A binder for this site on the YdaS antitoxin of the Azospirillum YdaST toxin-antitoxin system faced a mixed chemical problem. Small hydrophobic patches lay among basic helix residues and acidic loops, so covering nonpolar surface also meant accommodating charges of both signs.

The target sequence was: MSYAFNIIERLGGTRKVARMLGAAASTVQSWKECGEIPAPRQRELLRIAKREALPLQAEDFFKDDEEDPQSGDVGATGQKDPT

The starting nanobody (VHH) was: EVQLQASGGGLVQPGGSLRLSCAASGIIFSRYAMSWYRQAPGKQREVVATIYTDGDTAYQDSVEGRFTISRDMAKNTVYLQMNSLKPEDTAVYFCNALRFGRRISNYWGQGTQVTVSS

Structure prediction before any mutation:
């Protein structure tokens, strides 16, 4: 999954992100599909996320796939919902 | 195993204060954006406050100036100080830990009830 796909889904999906940005849903969908969000729109998303306290950070837009040698989660490998 | 243990909820009168705590285990705490979310009956869960990995903070407009998110790196604990509480703050509060890395790690704590009524 690309960073663009992951960010858009975490923010609530294509239509919600389109409303946040005042953009066409088809435009946002194309970012999910191509795996890239234009840099001006990345900055706009960060401003909106900060204003709304959403956990989106500039590093979430890195195209570099380099990761820490260890994730820091001994025994954890995925996402969990509240139980 | 990763655990987020939220506590500190309760019943208070309007204008009162509460402090929520969320103790994390099984993660390298400094690598996670930590957030508080809340969910009122019949409503969708919404983010209330976030403390980012660099220590910067952000708040939902309706709580800014009244709520303060903070963390204690030695105790792997995030806090939400809630002052000047209003009936509309009534909800179940959840803490969240989120990290982008080789895999997305997204963990939720159990909710703690906050009730503001006279």
């Amino acid at each position: 999954m690309s960073y663009a796909f992951n960010i858009i889904e975490r923010l609530g999906g294509t239509r919600k992100v389109a409303r946040m940005l005042g953009a066409a849903a088809s435009t946002v969908q194309s970012w999910k599909e191509c795996g890239e969000i234009p840099a001006p729109r990345q900055r706009e998303l960060l401003r909106i996320a900060k204003r709304e306290a959403l956990p989106l950070q500039a590093e979430d837009f890195f195209k570099d796939d380099e990761e820490d040698p260890q994730s820091g989660d001994v025994g954890a490998t995925g996402q969990k919902d509240p139980t | 195993e990763v655990q987020l243990q939220a506590s500190g909820g309760g019943l208070v009168q309007p204008g009162g204060s509460l402090r929520l705590s969320c103790a994390a285990s099984g993660i390298i705490f400094s690598r996670y954006a930590m957030s508080w979310y809340r969910q009122a009956p019949g409503k969708q869960r919404e983010v209330v406050a976030t403390i980012y990995t660099d220590g910067d903070t952000a708040y939902q407009d309706s709580v800014e100036g009244r709520f303060t998110i903070s963390r204690d790196m030695a105790k792997n604990t995030v806090y939400l100080q809630m002052n000047s509480l209003k009936p509309e703050d009534t909800a179940v509060y959840f803490c969240n830990a989120l990290r982008f890395g080789r895999r997305i790690s997204n963990y939720w704590g159990q909710g703690t009830q906050v009730t503001v009524s006279s």

All structures and binding effects described here were predicted by computation, and none was measured. Numbering is sequential along each chain, not by an antibody scheme. Each mutant was made from the incumbent, the best binder so far, and compared with it.

## Mutant 1

Y32→W enlarged a CDR1 tyrosine that hydrogen-bonded to target D73. In the predictions, this was essentially a non-event for binding, and the starting design remained the incumbent. W32 only grazed target D68, while binder R99 packed against that residue and binder G101 gained a backbone hydrogen bond to target N6. The lost D73 bond and the approach of R99 to like-charged target K63 may have offset these gains.

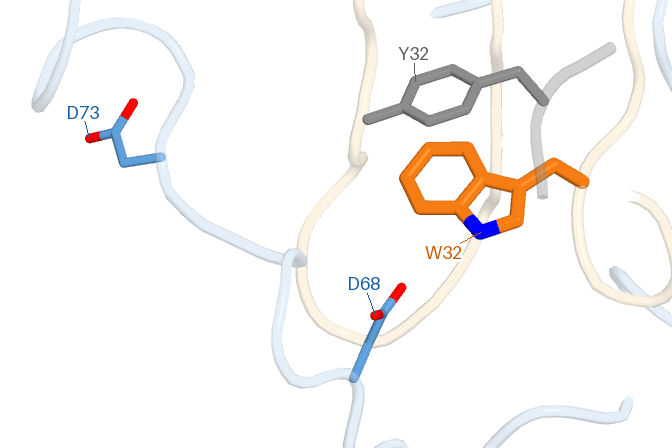
Y32→W is shown with target D68 and D73, with the old side chain gray, the new one orange and target residues blue. Here and below, any dashes link polar atoms that lie close in one sampled model; the text follows the consensus of the predictions, so the two can differ.

## Mutant 2

Y52→P/Y59→R/R99→N altered two loops. In CDR2, Y52 lay against target K50, P55 and Q57 and hydrogen-bonded to the L54 backbone, while Y59 brushed target R51 and A53. In CDR3, R99 formed a salt bridge with target D68. The mutant showed a large predicted affinity loss and was dropped. It could not be placed reliably, plausibly because both aromatic packing and a charge pair had been removed.

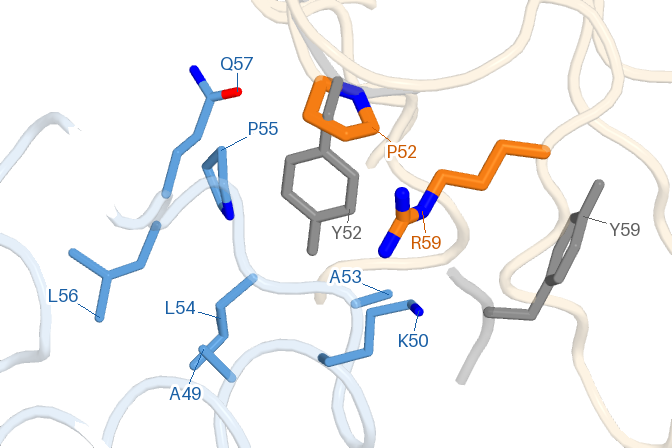
Y52→P/Y59→R is overlaid on the incumbent's pose near target K50, L54, P55 and Q57.

## Mutant 3

I28→P/A58→V/Y107→F changed a CDR1 residue grazing target D73, a CDR2 alanine nestled against target K50 and A53, and a CDR3 tyrosine without a steady partner. Predicted binding under these mutations was impaired, and the incumbent stayed. No dependable pose emerged; valine may have crowded the target helix, or proline distorted CDR1.

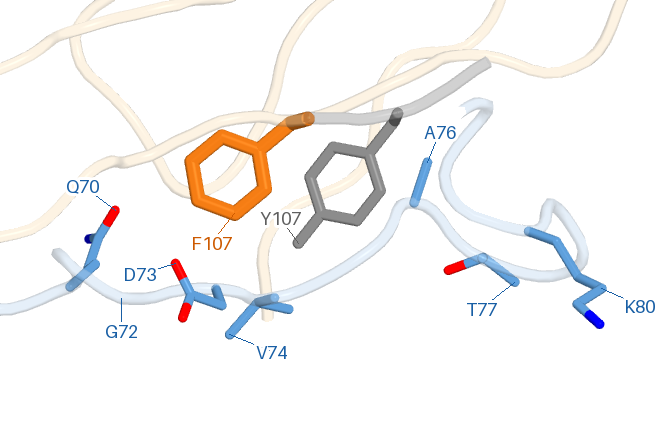
Y107→F is shown with target Q70, D73, V74 and K80.

## Mutant 4

Y32→D/T57→A/F100→M replaced the tyrosine bonded to target D73, a CDR2 threonine skimming target K50, and a CDR3 phenylalanine packed against target N6, I7, R10 and D60. Following these mutations, the nanobody was predicted to bind more weakly, and they were discarded. Its placement was uncertain, but D32 may have been repelled by the target's acidic tail.

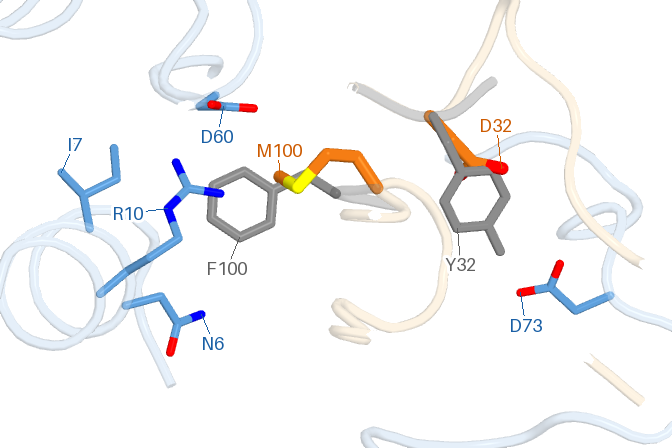
Y32→D/F100→M is overlaid on the incumbent's pose with target N6, I7, R10, D60 and D73.

## Mutant 5

F100→L/R102→G/S105→R was confined to CDR3. F100 occupied the target's N6/I7/R10/D60 patch, R102 lightly touched target E67, and S105 had no consistent contact. Computed affinity for the target improved, and this mutant became the incumbent.

The pose shifted. L100 packed against target D60 and bonded to it through its own backbone, and the G102 backbone bonded to target N6. R105 formed a salt bridge with target D68 and a hydrogen bond to the E66 backbone, while binder R31 and R99 gained salt bridges to target E66 and D64, respectively. A slimmer, more flexible loop may have brought backbone and arginines closer to their partners, although no single mutation could be credited.

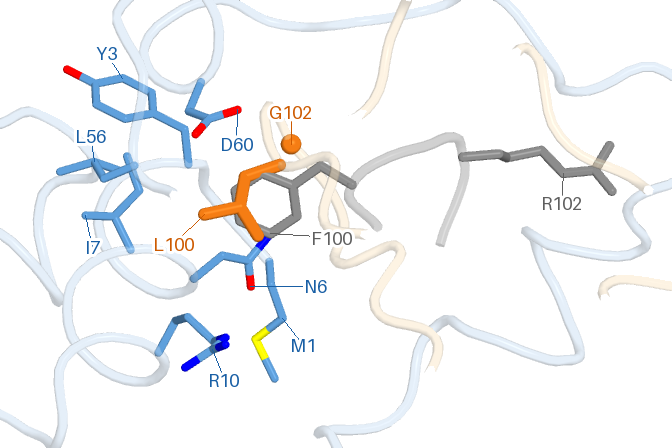
F100→L/R102→G is shown with target N6, I7, R10 and D60.

## Mutant 6

Y52→K/T57→N/G101→R replaced the ring covering target K50, P55 and Q57, the threonine beside K50, and a CDR3 glycine grazing target Y3, D60, F62 and D64. The predicted effect on affinity was strongly detrimental, and the incumbent stood. No pose was credible. Lysine may have repelled target K50, and arginine may not have fitted the glycine's space.

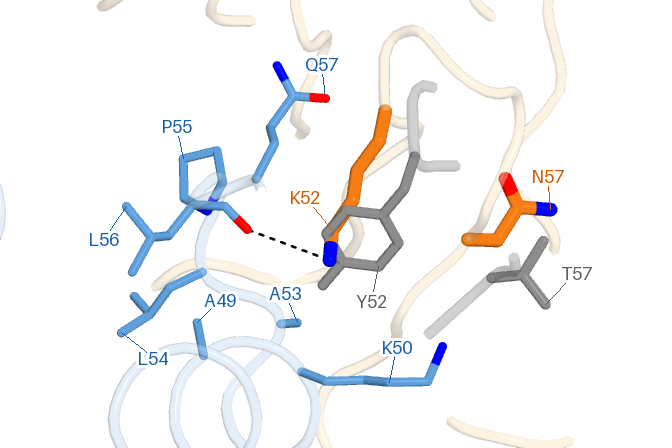
Y52→K/T57→N is shown with target K50, L54, P55 and Q57.

## Mutant 7

R31→Y/R99→H/G101→I changed a CDR1 arginine paired with target E66, a CDR3 arginine engaging target D64, D68 and the E66 backbone, and the glycine near target D60. As modelled, this was a large loss for binding and was not kept. The geometry was unresolved, but removing positive charge opposite an acidic loop was a likely cause, as was bulk at binder position 101.

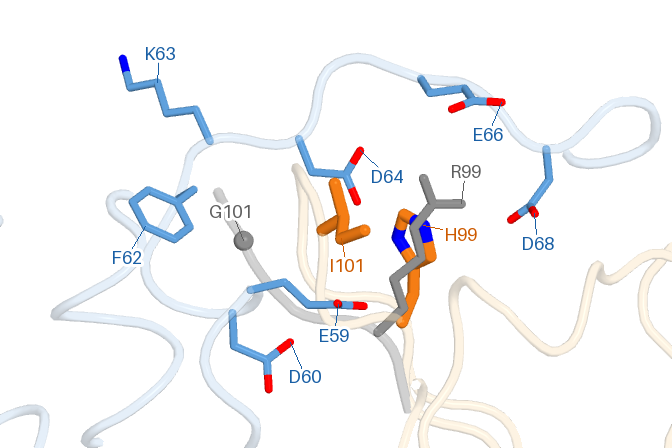
R99→H/G101→I is overlaid on the incumbent's pose near target D60, D64, E66 and D68.

## Mutant 8

A58→S/G101→V/Y107→N altered the alanine against target K50 and A53, the glycine near target D60, and a tyrosine lacking stable contacts. The mutant gave a large predicted affinity loss and was set aside. It had no trustworthy pose. Like arginine and isoleucine, valine may have been too large for binder position 101, though none was tested alone.

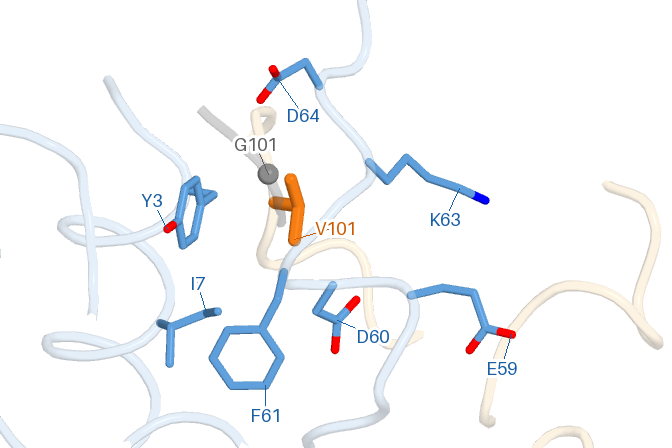
G101→V is shown with target Y3, I7, D60 and D64.

## Mutant 9

I104→A shortened a CDR3 side chain resting on target N6. Predicted binding under this mutation was improved, making it the incumbent. A104 still touched N6, binder L100 now packed there too, and the binder G101 backbone hydrogen-bonded to it. Binder N96 gained a hydrogen bond to target R10. Removing bulk probably let the loop settle closer to the helix.

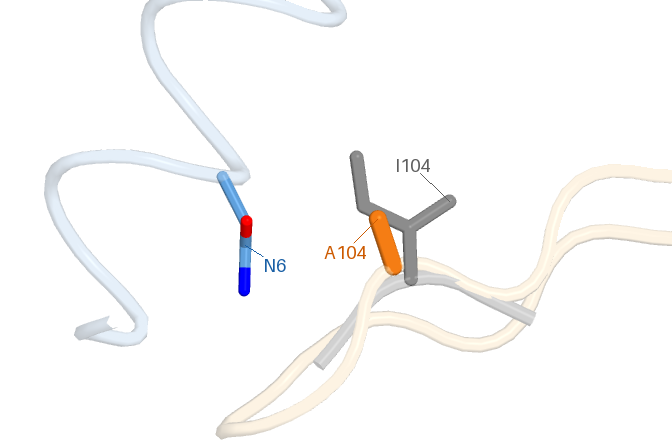
I104→A is shown with target N6.

## Mutant 10

T53→S/A104→I/R105→S combined a CDR2 mutation with two reversions. T53 packed against and hydrogen-bonded to target Q57 and E59, A104 met target N6, and R105 by now only brushed target D64 and E66. Following these mutations, the nanobody was expected to bind far more weakly, and the incumbent remained.

S53 kept only a hydrogen bond to Q57, and S105 had no steady partner. I104 still met N6, but binder L100 lost its packing there, and binder Y37 and N96 lost their bonds to target R10. This largely mirrored mutant 9, suggesting that isoleucine held the loop away.

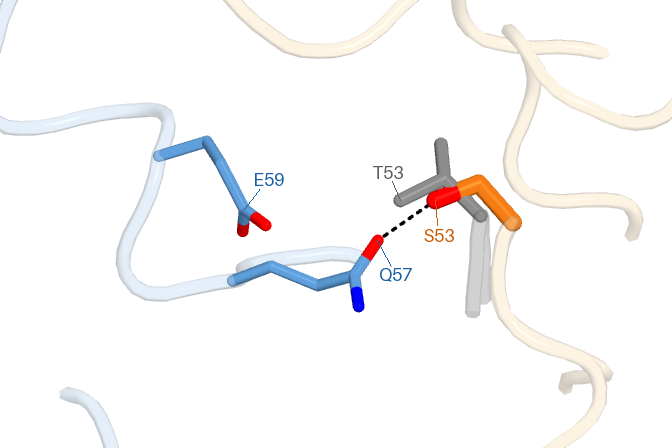
T53→S is shown with target Q57 and E59.

## Mutant 11

T53→E/Y59→H/L98→Y changed the threonine on target Q57 and E59, a tyrosine skimming target A53, and a CDR3 leucine against target R10 and P55. Computed affinity worsened sharply, and the mutant was dropped. Without a reliable pose, repulsion from target E59 and crowding by the new tyrosine remained only possibilities.

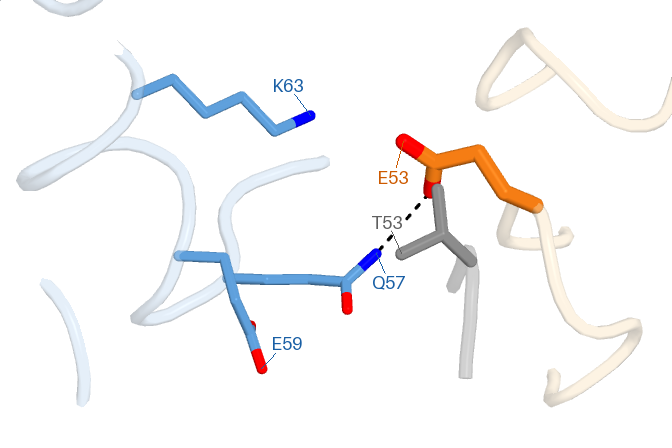
T53→E is shown with target Q57, E59 and K63.

## Mutant 12

M34→F/T53→S/N106→D altered a CDR1 methionine with no regular target contact, the threonine on target Q57 and E59, and a CDR3 asparagine just reaching target R10. The predicted effect on affinity was beneficial, and all three mutations passed into the new incumbent.

D106 packed against R10 and formed a salt bridge with it. S53 kept the hydrogen bonding to Q57 but lost E59, and F34 made no steady contact. The new charge pair was the likeliest explanation, although it was not isolated here.

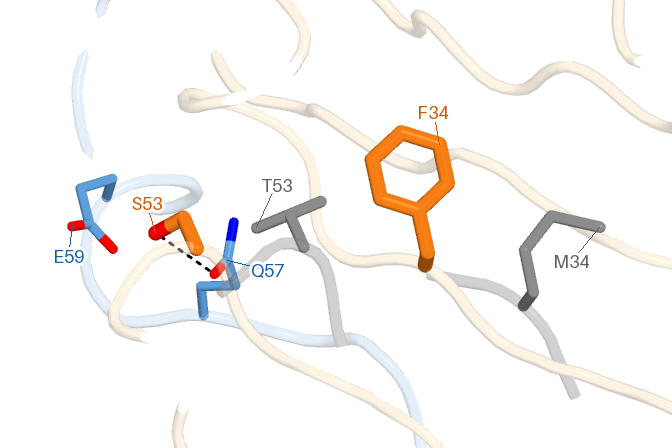
M34→F/T53→S is shown with target Q57 and E59.

## Mutant 13

Y52→N/G101→D/Y107→R replaced the ring over target P55, a glycine whose backbone now bonded to target N6 and D60, and a tyrosine grazing target D68, G75 and Q79. In the predictions, this was a large loss for binding, and the incumbent held. No pose was secure. Asparagine probably could not replace the ring's packing, and aspartate may have repelled target D60.

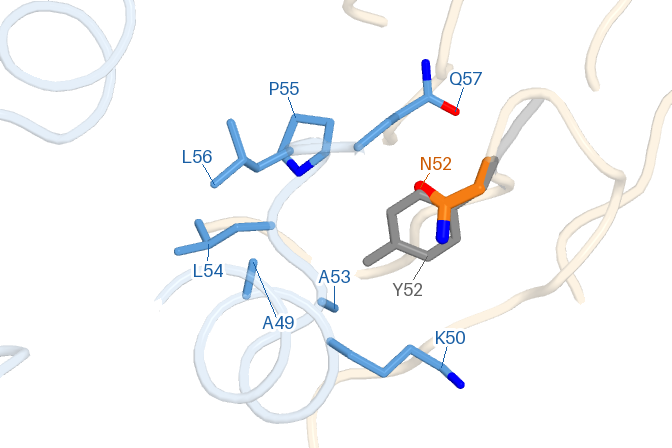
Y52→N is overlaid on the incumbent's pose near target K50, L54, P55 and Q57.

## Mutant 14

G26→R/L100→F/A104→L enlarged a CDR1 glycine brushing target D68 and P69, the leucine on target N6, I7, R10 and D60, and the alanine on N6. The mutant showed a large predicted affinity loss and was discarded. Its placement was uncertain, but the result fitted the earlier suggestion that CDR3 had little room against the helix.

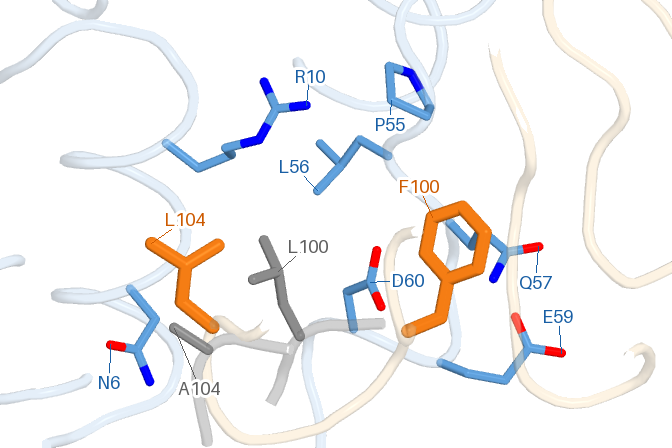
L100→F/A104→L is overlaid on the incumbent's pose near target N6, R10 and D60.

## Mutant 15

Y52→L/G102→Y/A104→Q changed the ring over target P55, a glycine lightly contacting target M1, Y3, N6, F62 and K63, and the alanine on N6. Predicted binding under these mutations was severely impaired, leaving the incumbent in place.

In a shifted pose, L52 retained target P55 and Q57 but lost K50 and the L54 hydrogen bond, and Q104 only skimmed the helix. Binder A33, Y37 and R99 lost their respective contacts with target P55, R10 and D68. New backbone hydrogen bonds from binder Y102 to target N6 and binder T57 to target K50 apparently did not compensate.

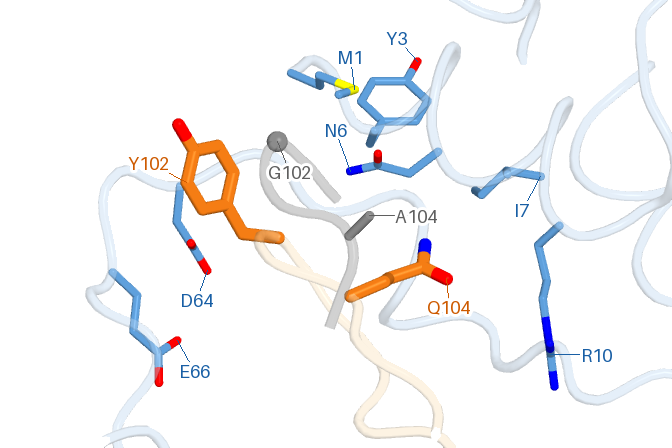
G102→Y/A104→Q is shown with target M1, Y3, N6, I7 and R10.

## Mutant 16

S35→G/A58→V/L100→S altered a CDR1 serine grazing target P55, the alanine against target K50 and A53, and the leucine on the target's N6/I7/R10/D60 patch. Following these mutations, modelled binding was far weaker, and they were not retained. No convincing pose was found. Serine probably gave up nonpolar packing, and valine may again have caused crowding.

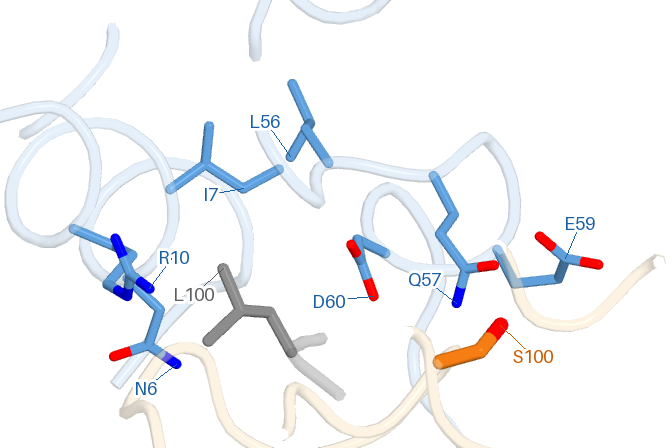
L100→S is overlaid on the incumbent's pose near target N6, I7, R10 and D60.

## Mutant 17

D106→Y replaced the aspartate paired with target R10. Computed affinity worsened greatly, and the incumbent was kept. This mutation alone left no reliable pose, supporting a role for the salt bridge, although tyrosine's bulk may also have contributed.

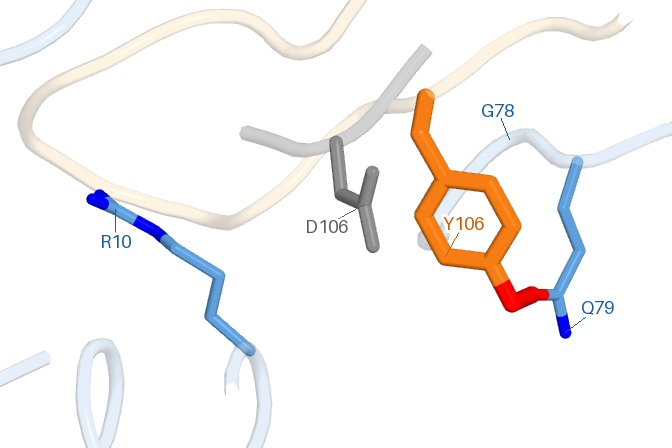
D106→Y is shown with target R10, G78 and Q79.

## Mutant 18

I28→V/T50→L/S53→P changed an isoleucine now packed against and backbone-bonded to target D68, a CDR2 threonine touching target P55 and bonded to the A53 backbone, and the serine bonded to target Q57. The predicted effect on affinity was strongly detrimental, and the mutant was dropped. The pose was undetermined, but lost hydrogen bonds were a plausible cause, since leucine lacks a hydroxyl and proline lacks both a hydroxyl and a backbone NH.

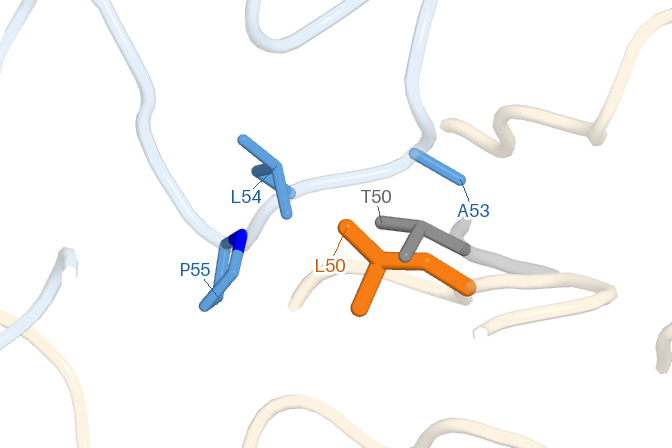
T50→L is shown with target A53, L54 and P55.

## The final design and the target's preferences

The best design was mutant 12, which carried M34→F/T53→S/F100→L/R102→G/I104→A/S105→R/N106→D. It had a confidently modelled interface and was predicted to bind far better than the starting nanobody.

Its sequence was: EVQLQASGGGLVQPGGSLRLSCAASGIIFSRYAFSWYRQAPGKQREVVATIYSDGDTAYQDSVEGRFTISRDMAKNTVYLQMNSLKPEDTAVYFCNALRLGGRARDYWGQGTQVTVSS

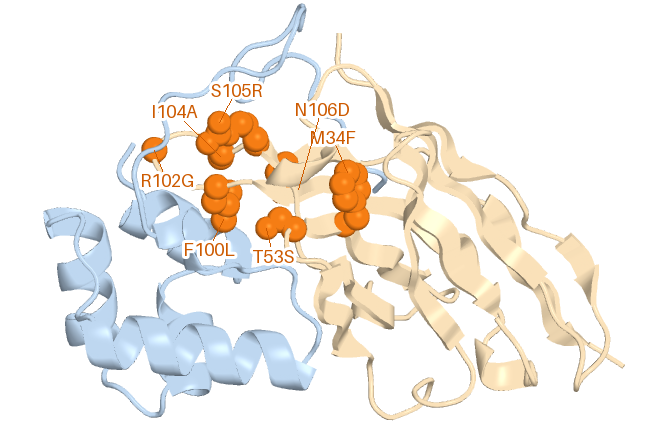
The final complex is shown with the target pale blue, the binder pale orange and side chains differing from the start as orange spheres.

Around target K50 to Q57, the predictions favored an aromatic binder Y52, hydroxyl side chains at positions 50 and 53, a small A58, and an acidic D56 opposite K50. Against target N6, I7, R10 and D60, they favored a compact CDR3, with leucines at 98 and 100, glycines at 101 and 102, alanine at 104, and aspartate at 106 to pair with R10. Binder arginines 31, 99 and 103 complemented the acidic target stretch from D64 to D68.

The predictions argued against replacing binder Y52, adding bulk at positions 101 or 104, removing the charges at 99 or 106, or placing acids beside target carboxylates. The evidence was firmest for positions 104 and 106, which were mutated alone; the other preferences were inferred from combined mutations and modelled contacts.